# Changing an antibody Fv against the chaperone NapD

Target, NapD from Alphaproteobacteria: MSISSLVMHVRPEAIDAVTVALGEFEGVELHAVTEDSRLVVTVDQPDNRKASDTLTRLQGLSGVLNASLIYNYFEPDTDAKEEGDDSL

Starting Fv: VH: EVQLQQSGPELEKPGASVKISCMASGYTSNNLDMNWVKQSNGKSLEWIGNIYLAEGIARYNQKFKDKATLTVDKSSSTAYMQLKSLTSEDSAVYYCAREDPDDRAPGGMAYWGQGTSVTVSS VL: DIVMTQSPATLSVTPGDRVSLSCRASQSVLSFLHWYQQKSHESPRLLIKYNKPVGIPSRFSGSGSGSDFTLSINSVEPEDVGVYYCQNTYYEPLTFGSGTKLEIK

Predicted starting complex, target first:
């Protein structure tokens, strides 16, 4: 599982359209829209590859100026794993 | 009401650079993207990139990132596109195009300049 | 890159005909698609933004979502001659289709 927090800098005029587009991304949640045209977003994906793909797609949305990764947490999926040492 | 006036035609030799201007009048808002579009042979339209006028932040089609440089002079409401290392492949009509300031959808090109013809010959 | 495929390449019609122009995206663009008209020796002109006409005759309409879009002209007029382009406005690069040329026969 991979959980990332992003700050997306979006043109003020594009906030509504980007918000609609975010709704089509699986594992993506909008948490806040700031007064200075930033969107606080989380990306929750099964692995780092899918999270990286999602980040790339979010940065390419029309109206997005840039996106900054704030925090990333990754842990191998333990639901499907046999007993092992994955606590550290 | 918004009018985009582009600089005139360019005839250049291979290897040269050209800088095309696009001046906005009628309604002056900096909260918009200025887009640049290449049209080859009167047919193919290619998005080169855009620049957010308020902050001068440019985004590029990867195909053009080593060819085009987008800038803006906020005080004059003028956007610029520089094309470098010209080849015959760069011969085209280049448009600037801009969103409607009263519209809240990205990527819409409601206002277009008249086009600037660039001809690269040997 | 999202590839925009337009068909037919040329459409020859009689005034008064109802016509449909197709645009297909290689990936979903949701509803973020625009249509432009370019008449001979003119700049492109935005016709339809997200399936909504933009200050143009009501005979023009856009429909579709996802990857399949249609521009419809209920009753073609002679002044509608030109090339029609669709554009992906969902993801950069904001790619255009190759165009459909509308002619009067």
């Amino acid at each position: 599982m991979s959980i990332s927090s992003l700050v997306m800098h979006v043109r003020p005029e594009a906030i509504d359209a980007v918000t609609v587009a975010l709704g089509e991304f699986e594992g993506v949640e909008l948490h806040a829209v700031t007064e200075d045209s930033r969107l606080v977003v989380t990306v929750d994906q099964p692995d780092n590859r899918k999270a990286s793909d999602t980040l790339t797609r979010l940065q390419g949305l029309s109206g997005v100026l840039n996106a900054s990764l704030i925090y990333n947490y990754f842990e191998p999926d333990t639901d499907a794993k046999e007993e092992g040492d994955d606590s550290l | 009401e918004v009018q985009l006036q582009q600089s005139g035609p360019e005839l250049e030799k291979p290897g040269a650079s050209v800088k095309i201007s696009c001046m906005a009048s009628g309604y002056t808002s900096n909260n918009l993207d200025m887009n640049w579009v290449k049209q080859s042979n009167g047919k193919s339209l290619e998005w080169i990139g855009n620049i957010y006028l308020a902050e001068g932040i440019a985004r590029y089609n990867q195909k053009f990132k080593d060819k085009a440089t987008l800038t803006v002079d906020k005080s004059s409401s003028t956007a610029y596109m520089q094309l470098k290392s010209l080849t015959s492949e760069d011969s085209a009509v280049y448009y600037c195009a801009r969103e409607d300031p009263d519209d809240r959808a990205p990527g819409g090109m409601a206002y277009w300049g008249q086009g600037t013809s660039v001809t690269v010959s040997s | 890159d999202i590839v925009m495929t337009q068909s037919p390449a040329t459409l020859s019609v009689t005034p008064g005909d109802r016509v449909s122009l197709s645009c297909r995206a290689s990936q979903s663009v949701l509803s973020f698609l625009h249509w432009y008209q370019q008449k001979s020796h003119e700049s492109p002109r935005l016709l339809i933004k997200y399936n909504k006409p933009v200050g143009i005759p009501s005979r023009f309409s856009g429909s579709g979502s996802g990857s399949d879009f249609t521009l419809s002209i209920n009753s073609v007029e002679p002044e509608d001659v030109g090339v029609y382009y669709c554009q992906n406005t969902y993801y950069e690069p904001l790619t255009f289709g190759s165009g459909t040329k509308l002619e009067i026969k």

The site on NapD includes helical residues between P12 and E24 and between R57 and G60, strand residues H9, L65 and N66, and loop residues R11, F25 and L61 to V64.

Numbering is sequential along each chain. Antibody residues are marked heavy or light; unmarked residues are NapD's. All structures and binding outcomes here come from computation, and none is measured. Each round modifies the incumbent, the best design so far, and is compared with it.

## Round 1: heavy E99W, light E92D

Q: Heavy E99 in CDR-H3 forms a salt bridge with R11, and light E92 in CDR-L3 hydrogen-bonds to G60, backbone to backbone. What follows these changes?

A: The predicted effect is negative, and the model cannot place the variant reliably. Tryptophan cannot pair with arginine's charge as glutamate does, which may contribute.

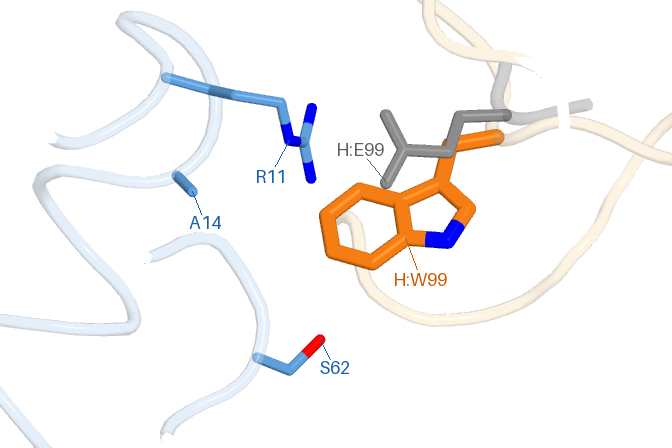
Heavy E99W overlaid on the incumbent's pose near R11, A14 and S62, with the old side chain gray, the new orange and the target blue. Here and below, any dashes link polar atoms that lie close in one sampled model; the discussion ignores those that don't recur across predictions.

## Round 2: heavy G107F, light Y90F/Y91M

Q: Heavy G107 in CDR-H3 has no lasting contact. Light Y90 meets A21, L61 and the S62 backbone; light Y91 meets R57, G60 and L61. How does the trio fare?

A: Computed binding goes up greatly, making this the incumbent. Heavy F107 covers A14, A17, S62 and G63, light F90 adds F25, and light M91 keeps R57 and G60. Light T89 gains a backbone hydrogen bond to S62. Burying more nonpolar surface probably helps, though no change is isolated.

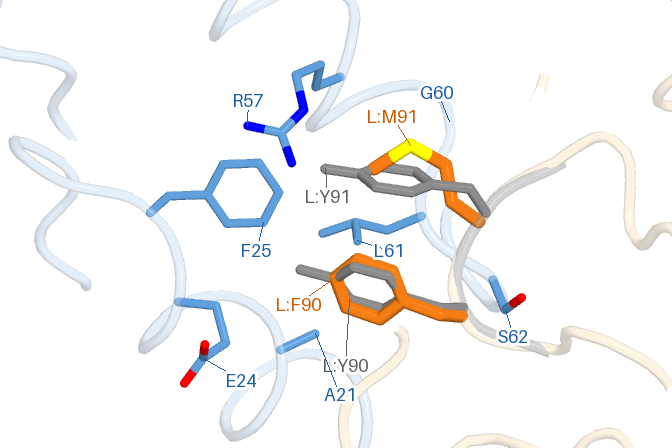
Light Y90F/Y91M beside A21, F25, R57, G60, L61 and S62.

## Round 3: heavy E99K/F107Y

Q: Heavy E99 pairs with R11 but lies near the like-charged E13, while heavy F107 spans A14, A17, S62 and G63. What do a charge reversal and a hydroxyl do?

A: They are expected to hurt. Heavy K99 touches E13 but gives up the salt bridge. Heavy Y107 hydrogen-bonds to the S62 and G63 backbones but leaves both alanines, apparently a poor trade.

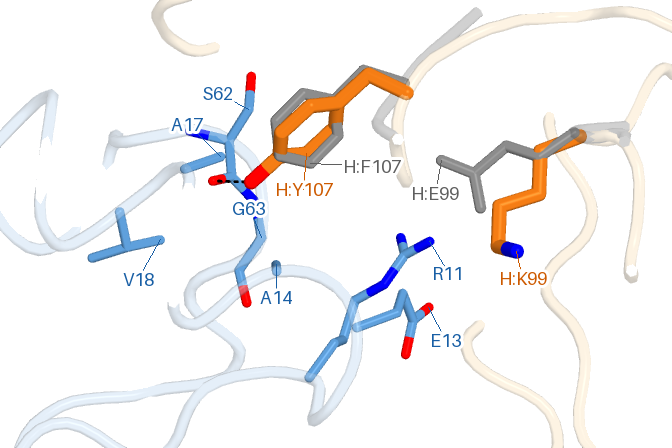
Heavy E99K/F107Y near R11, E13, A14, A17, S62 and G63.

## Round 4: heavy I57E/P106I, light L30R

Q: Heavy I57 rests against L65, heavy P106 against A14 and A17, and light L30 against E24. How do their replacements compare?

A: The variant is far inferior by the score, with no dependable pose. A charge beside the nonpolar L65, or loss of proline's rigidity, could outweigh any attraction to E24.

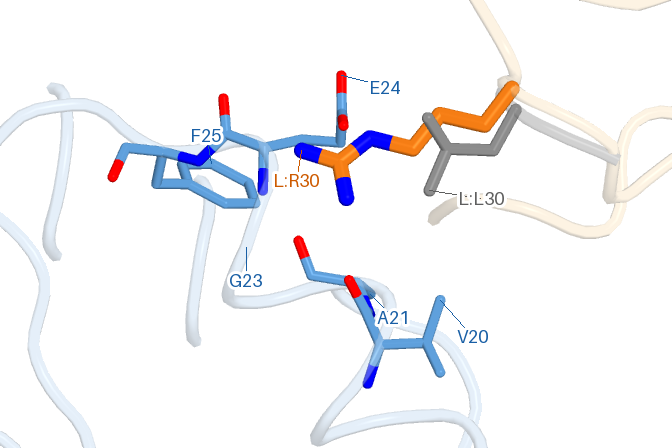
Light L30R overlaid on the incumbent's pose near V20, A21 and E24.

## Round 5: heavy N31K/D33N, light E92L

Q: In CDR-H1, heavy N31 touches E13 and heavy D33 forms a salt bridge with R11. Light E92 lies against G60. Which way does the prediction move?

A: Computed binding goes down. Heavy K31 only grazes R11 and E13, while light L92 keeps the backbone bond to G60. Heavy N33 still touches R11 but lacks the charge, a plausible cost.

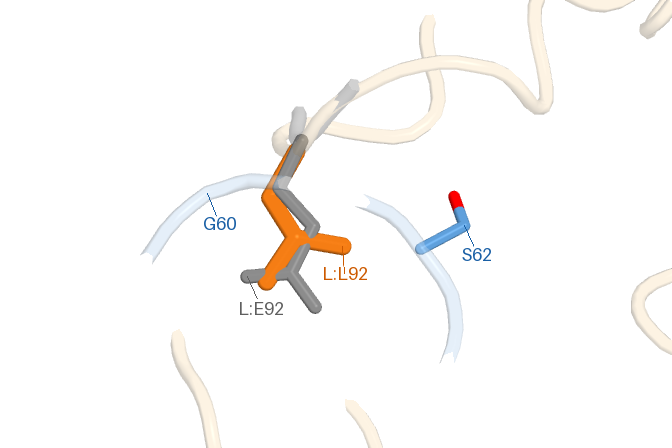
Light E92L beside G60 and S62.

## Round 6: heavy Y52E/F107L, light M91Y

Q: Heavy Y52 in CDR-H2 contacts R11 and L65, heavy F107 covers A14 and A17, and light M91 meets R57 and G60. What happens as two rings go and one returns?

A: The predicted effect is strongly negative, and the pose is uncertain. Light Y91 is compatible with the starting pose, so suspicion leans toward the lost rings.

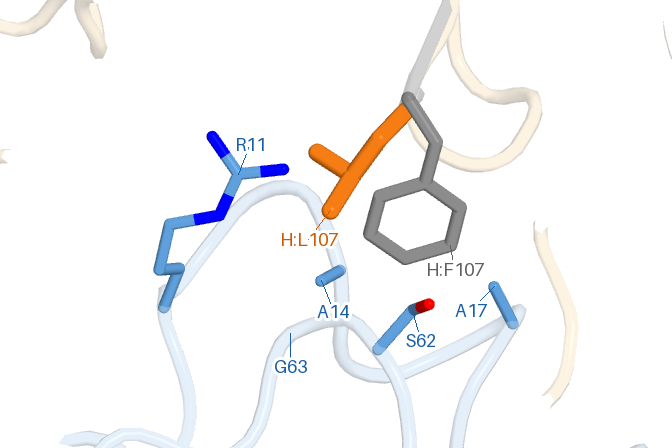
Heavy F107L overlaid on the incumbent's pose near A14, A17, S62 and G63.

## Round 7: heavy Y52Q, light Y50T

Q: Heavy Y52 lies against R11 and L65; light Y50 in CDR-L2 just brushes A17. What comes of replacing both tyrosines?

A: This is predicted to be highly deleterious, leaving no trustworthy pose. Glutamine probably cannot match a ring's broad surface against arginine and leucine, though the light change may also matter.

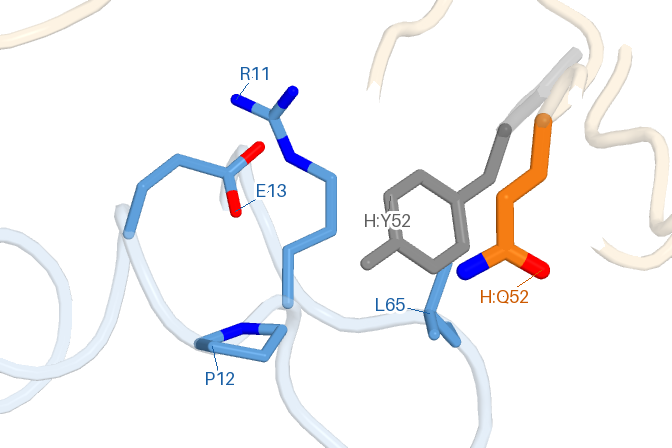
Heavy Y52Q overlaid on the incumbent's pose near R11, E13 and L65.

## Round 8: heavy D33W/R59N, light M91L

Q: Heavy D33 pairs with R11, heavy R59 in CDR-H2 hydrogen-bonds to the backbones of Q59, V64 and L65, and light M91 meets R57 and G60. What is the outcome?

A: Computed binding falls sharply, and no convincing complex emerges. Tryptophan removes a charge partner for R11, and asparagine is probably too short to replace arginine's bonds.

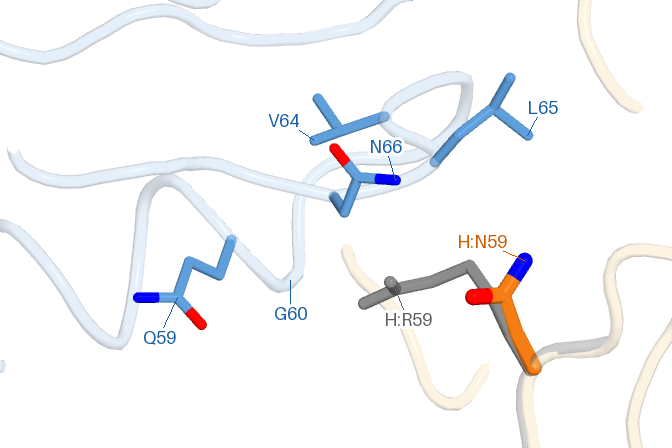
Heavy R59N overlaid on the incumbent's pose near Q59, V64 and L65.

## Round 9: heavy Y52D, light F90Y

Q: Heavy Y52 contacts R11 and L65, and light F90 sits among A21, F25 and L61. How do an acid and a restored tyrosine fare?

A: They are expected to hurt badly, and placement is unreliable. Every small polar replacement of heavy Y52 so far accompanies a steep drop, suggesting that its ring matters, although none is tested alone.

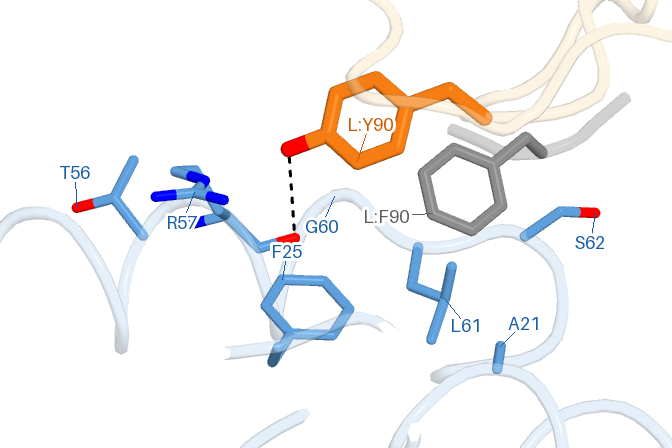
Light F90Y near A21, F25, L61 and S62.

## Round 10: heavy D33E/F107N, light M91T

Q: Heavy D33 pairs with R11, heavy F107 covers A14 and A17, and light M91 meets R57 and G60. What do a longer acid and two small polar residues bring?

A: By the score this is far inferior, with no settled pose. The acid keeps its charge, so lost nonpolar bulk at the other positions seems the likelier cause.

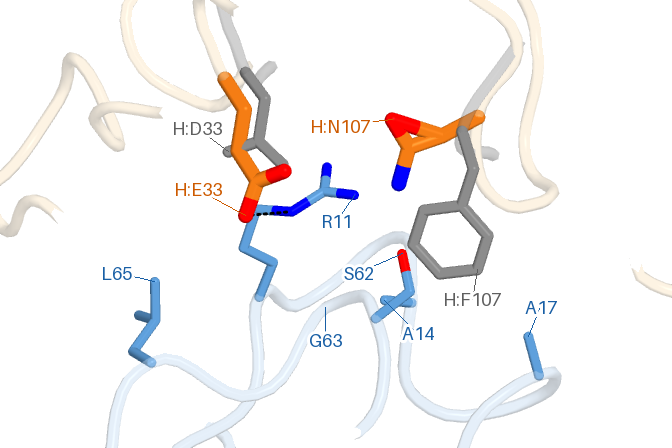
Heavy D33E/F107N near R11, A14, A17, S62 and G63.

## Round 11: light L30F/M91L

Q: Light L30 in CDR-L1 touches E24, and light M91 touches R57 and G60. What do two nonpolar swaps do?

A: Their predicted effect is strongly negative. Light F30 still meets E24, while light L91 keeps R57 and trades G60 for L61. These contacts do not explain so large a drop.

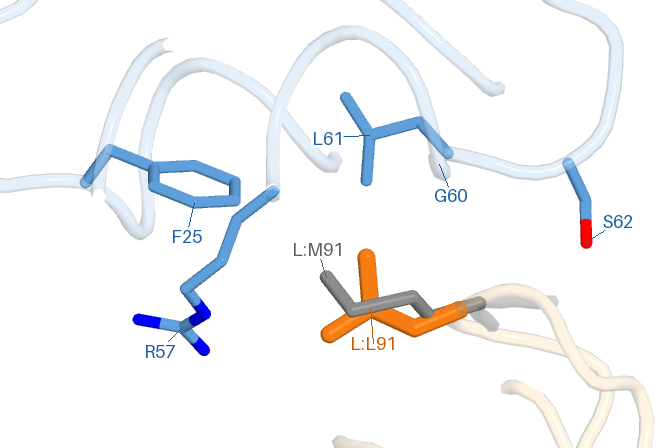
Light M91L beside R57, G60 and L61.

## Round 12: heavy Y52W/F107Y, light E92Q

Q: Heavy Y52 meets R11 and L65, heavy F107 spans A14, A17, S62 and G63, and light E92 bonds to G60. How do close chemical relatives compare?

A: They are predicted to be deleterious. All keep their contacts; heavy W52 adds P12, and heavy Y107 hydrogen-bonds to the S62 backbone. However, heavy E55 loses its hydrogen bond to H9, and heavy R59 its bond to L65. Larger side chains may displace their neighbors.

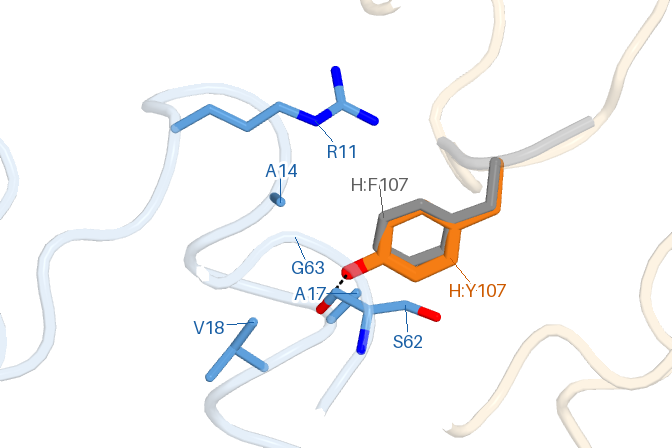
Heavy F107Y beside A14, A17, S62 and G63.

## Round 13: heavy D33E, light E92I

Q: Heavy D33 forms a salt bridge with R11, and light E92 lies against G60, bonded through its backbone. What do a longer acid and a branched hydrocarbon do?

A: The pair is predicted to be beneficial and becomes the incumbent. Both keep their contacts. New hydrogen bonds join heavy Y52 to E13, light Q27 to R57, and heavy R59 to the L61 backbone, though heavy R59 leaves L65. A subtle resettling may explain the gain, which neither change can claim alone.

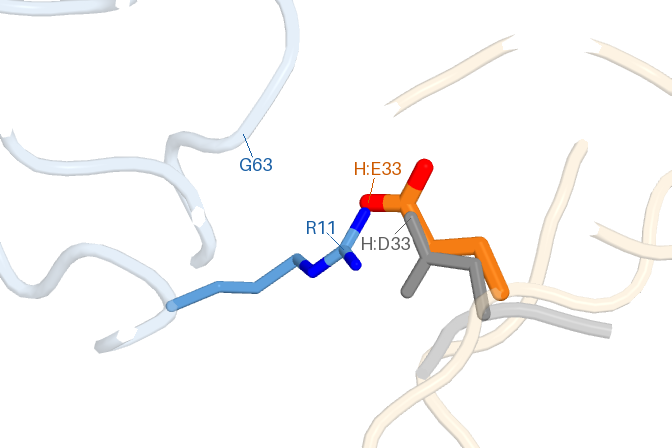
Heavy D33E near R11 and G63.

## Round 14: heavy I57V, light L94Y

Q: Heavy I57 rests against L65, and light L94 in CDR-L3 only skims S62. What follows shrinking one and enlarging the other?

A: The prediction is neutral, so the incumbent stays. Heavy V57 keeps L65, and light Y94 lies against S62 and hydrogen-bonds to it. Heavy F107 loses A17, possibly offsetting that gain.

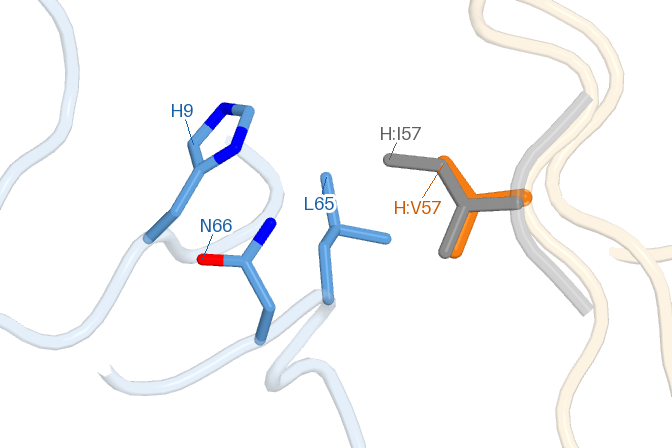
Heavy I57V near H9, L65 and N66.

## Round 15: heavy L53P, light L94Y

Q: Heavy L53 in CDR-H2 has no persistent target contact, and light L94 skims S62. How does this pairing fare?

A: Computed binding is essentially unchanged, and the incumbent stands. Heavy P53 stays off the target and light Y94 again bonds to S62, while heavy E55 touches H9 without its hydrogen bond. The gain and loss may cancel.

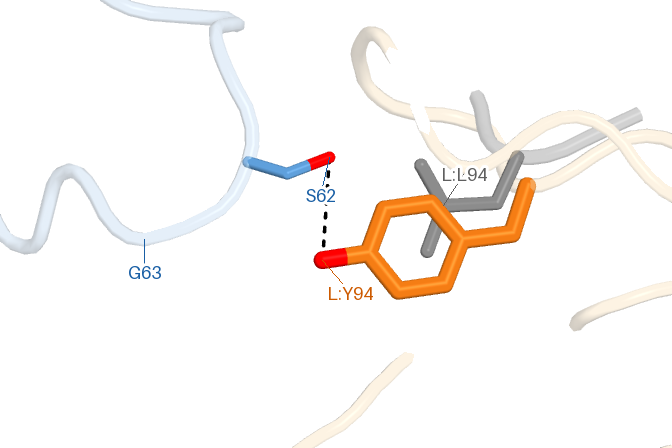
Light L94Y beside S62 and G63.

## Round 16: heavy I57V, light G55N/L94Y

Q: Heavy I57 meets L65, light L94 skims S62, and light G55 in CDR-L2 makes no regular contact. What is their combined effect?

A: It is predicted to be neutral, leaving the incumbent in place. Heavy V57 holds L65, and light N55 stays clear. Light Y94 bonds to S62 again, perhaps merely replacing a bond to water.

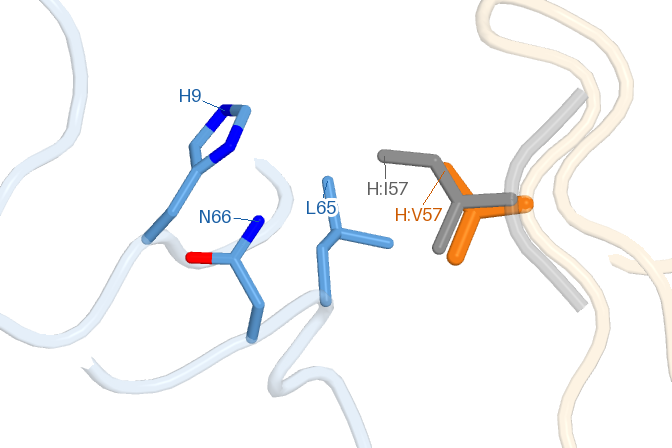
Heavy I57V beside L65, with H9 and N66.

## Round 17: heavy N31F, light F90I

Q: Heavy N31 touches E13 and makes a backbone hydrogen bond with R11. Light F90 contacts A21, E24, F25 and L61. What happens when one gains a ring and the other loses one?

A: Computed binding goes down. Heavy F31 only grazes R11 and E13, and light Q27 loses its bond to R57. Light I90 retains backbone bonding to S62 but none of the ring's packing, probably for lack of reach.

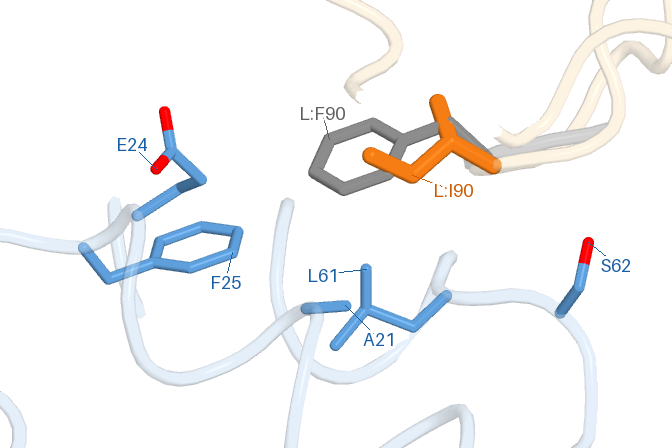
Light F90I near A21, E24, F25, L61 and S62.

## Round 18: heavy R59P/F107Y

Q: Heavy R59 hydrogen-bonds to the backbones of Q59, L61 and V64, and heavy F107 spans A14, A17, S62 and G63. How do proline and tyrosine compare?

A: They are expected to hurt greatly. Heavy P59 loses contact, heavy Y107 keeps only A14, and the salt bridge from heavy E33 to R11 disappears. Proline donates no hydrogen bonds, so losing arginine's anchoring may loosen the whole region.

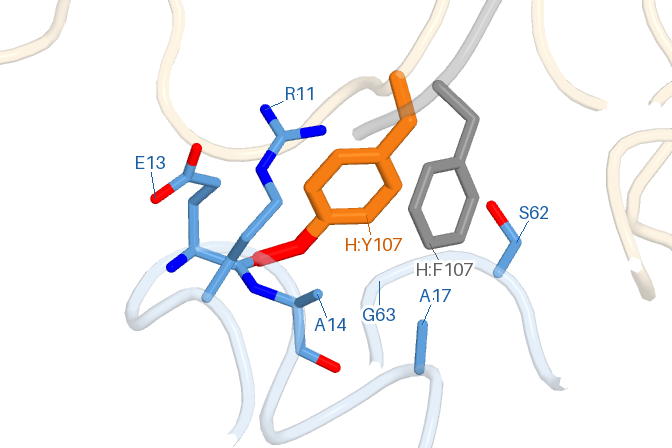
Heavy F107Y near A14, A17, S62 and G63.

## What NapD wants from a binder

The best design comes from round 13 and carries heavy D33E/G107F and light Y90F/Y91M/E92I. It is far superior to the start by the score, with a confidently predicted interface.

Final Fv: VH: EVQLQQSGPELEKPGASVKISCMASGYTSNNLEMNWVKQSNGKSLEWIGNIYLAEGIARYNQKFKDKATLTVDKSSSTAYMQLKSLTSEDSAVYYCAREDPDDRAPFGMAYWGQGTSVTVSS VL: DIVMTQSPATLSVTPGDRVSLSCRASQSVLSFLHWYQQKSHESPRLLIKYNKPVGIPSRFSGSGSGSDFTLSINSVEPEDVGVYYCQNTFMIPLTFGSGTKLEIK

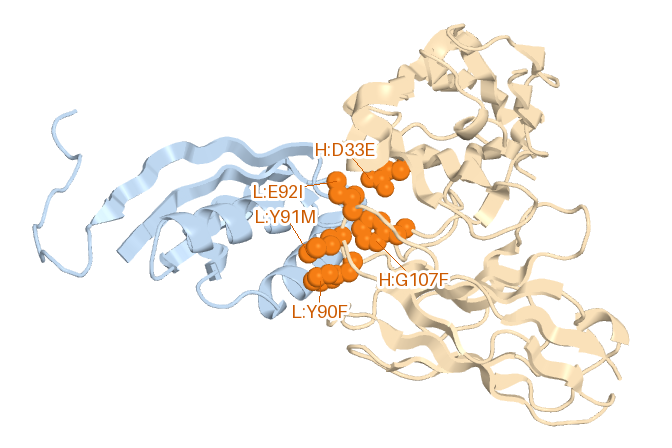
The final complex, with NapD pale blue, the Fv pale orange and side chains that differ from the start as orange spheres.

The predictions favor acids at heavy 33 and 99 to pair with R11, tyrosine at heavy 52 against R11 and L65, and arginine at heavy 59 to reach the backbone from Q59 to V64. They favor phenylalanine at heavy 107 over A14 and A17, and at light 90 among A21, F25 and L61. Methionine at light 91 and isoleucine at light 92 complete a nonpolar CDR-L3 stretch whose backbone bonds to G60 and S62.

Heavy 57 tolerates valine, while an extra hydrogen bond from light 94 brings no net predicted gain. The predictions disfavor removing the acids, replacing heavy R59, and shrinking the key rings or adding hydroxyls to the phenylalanines. Because changes come in groups, these preferences remain inferences.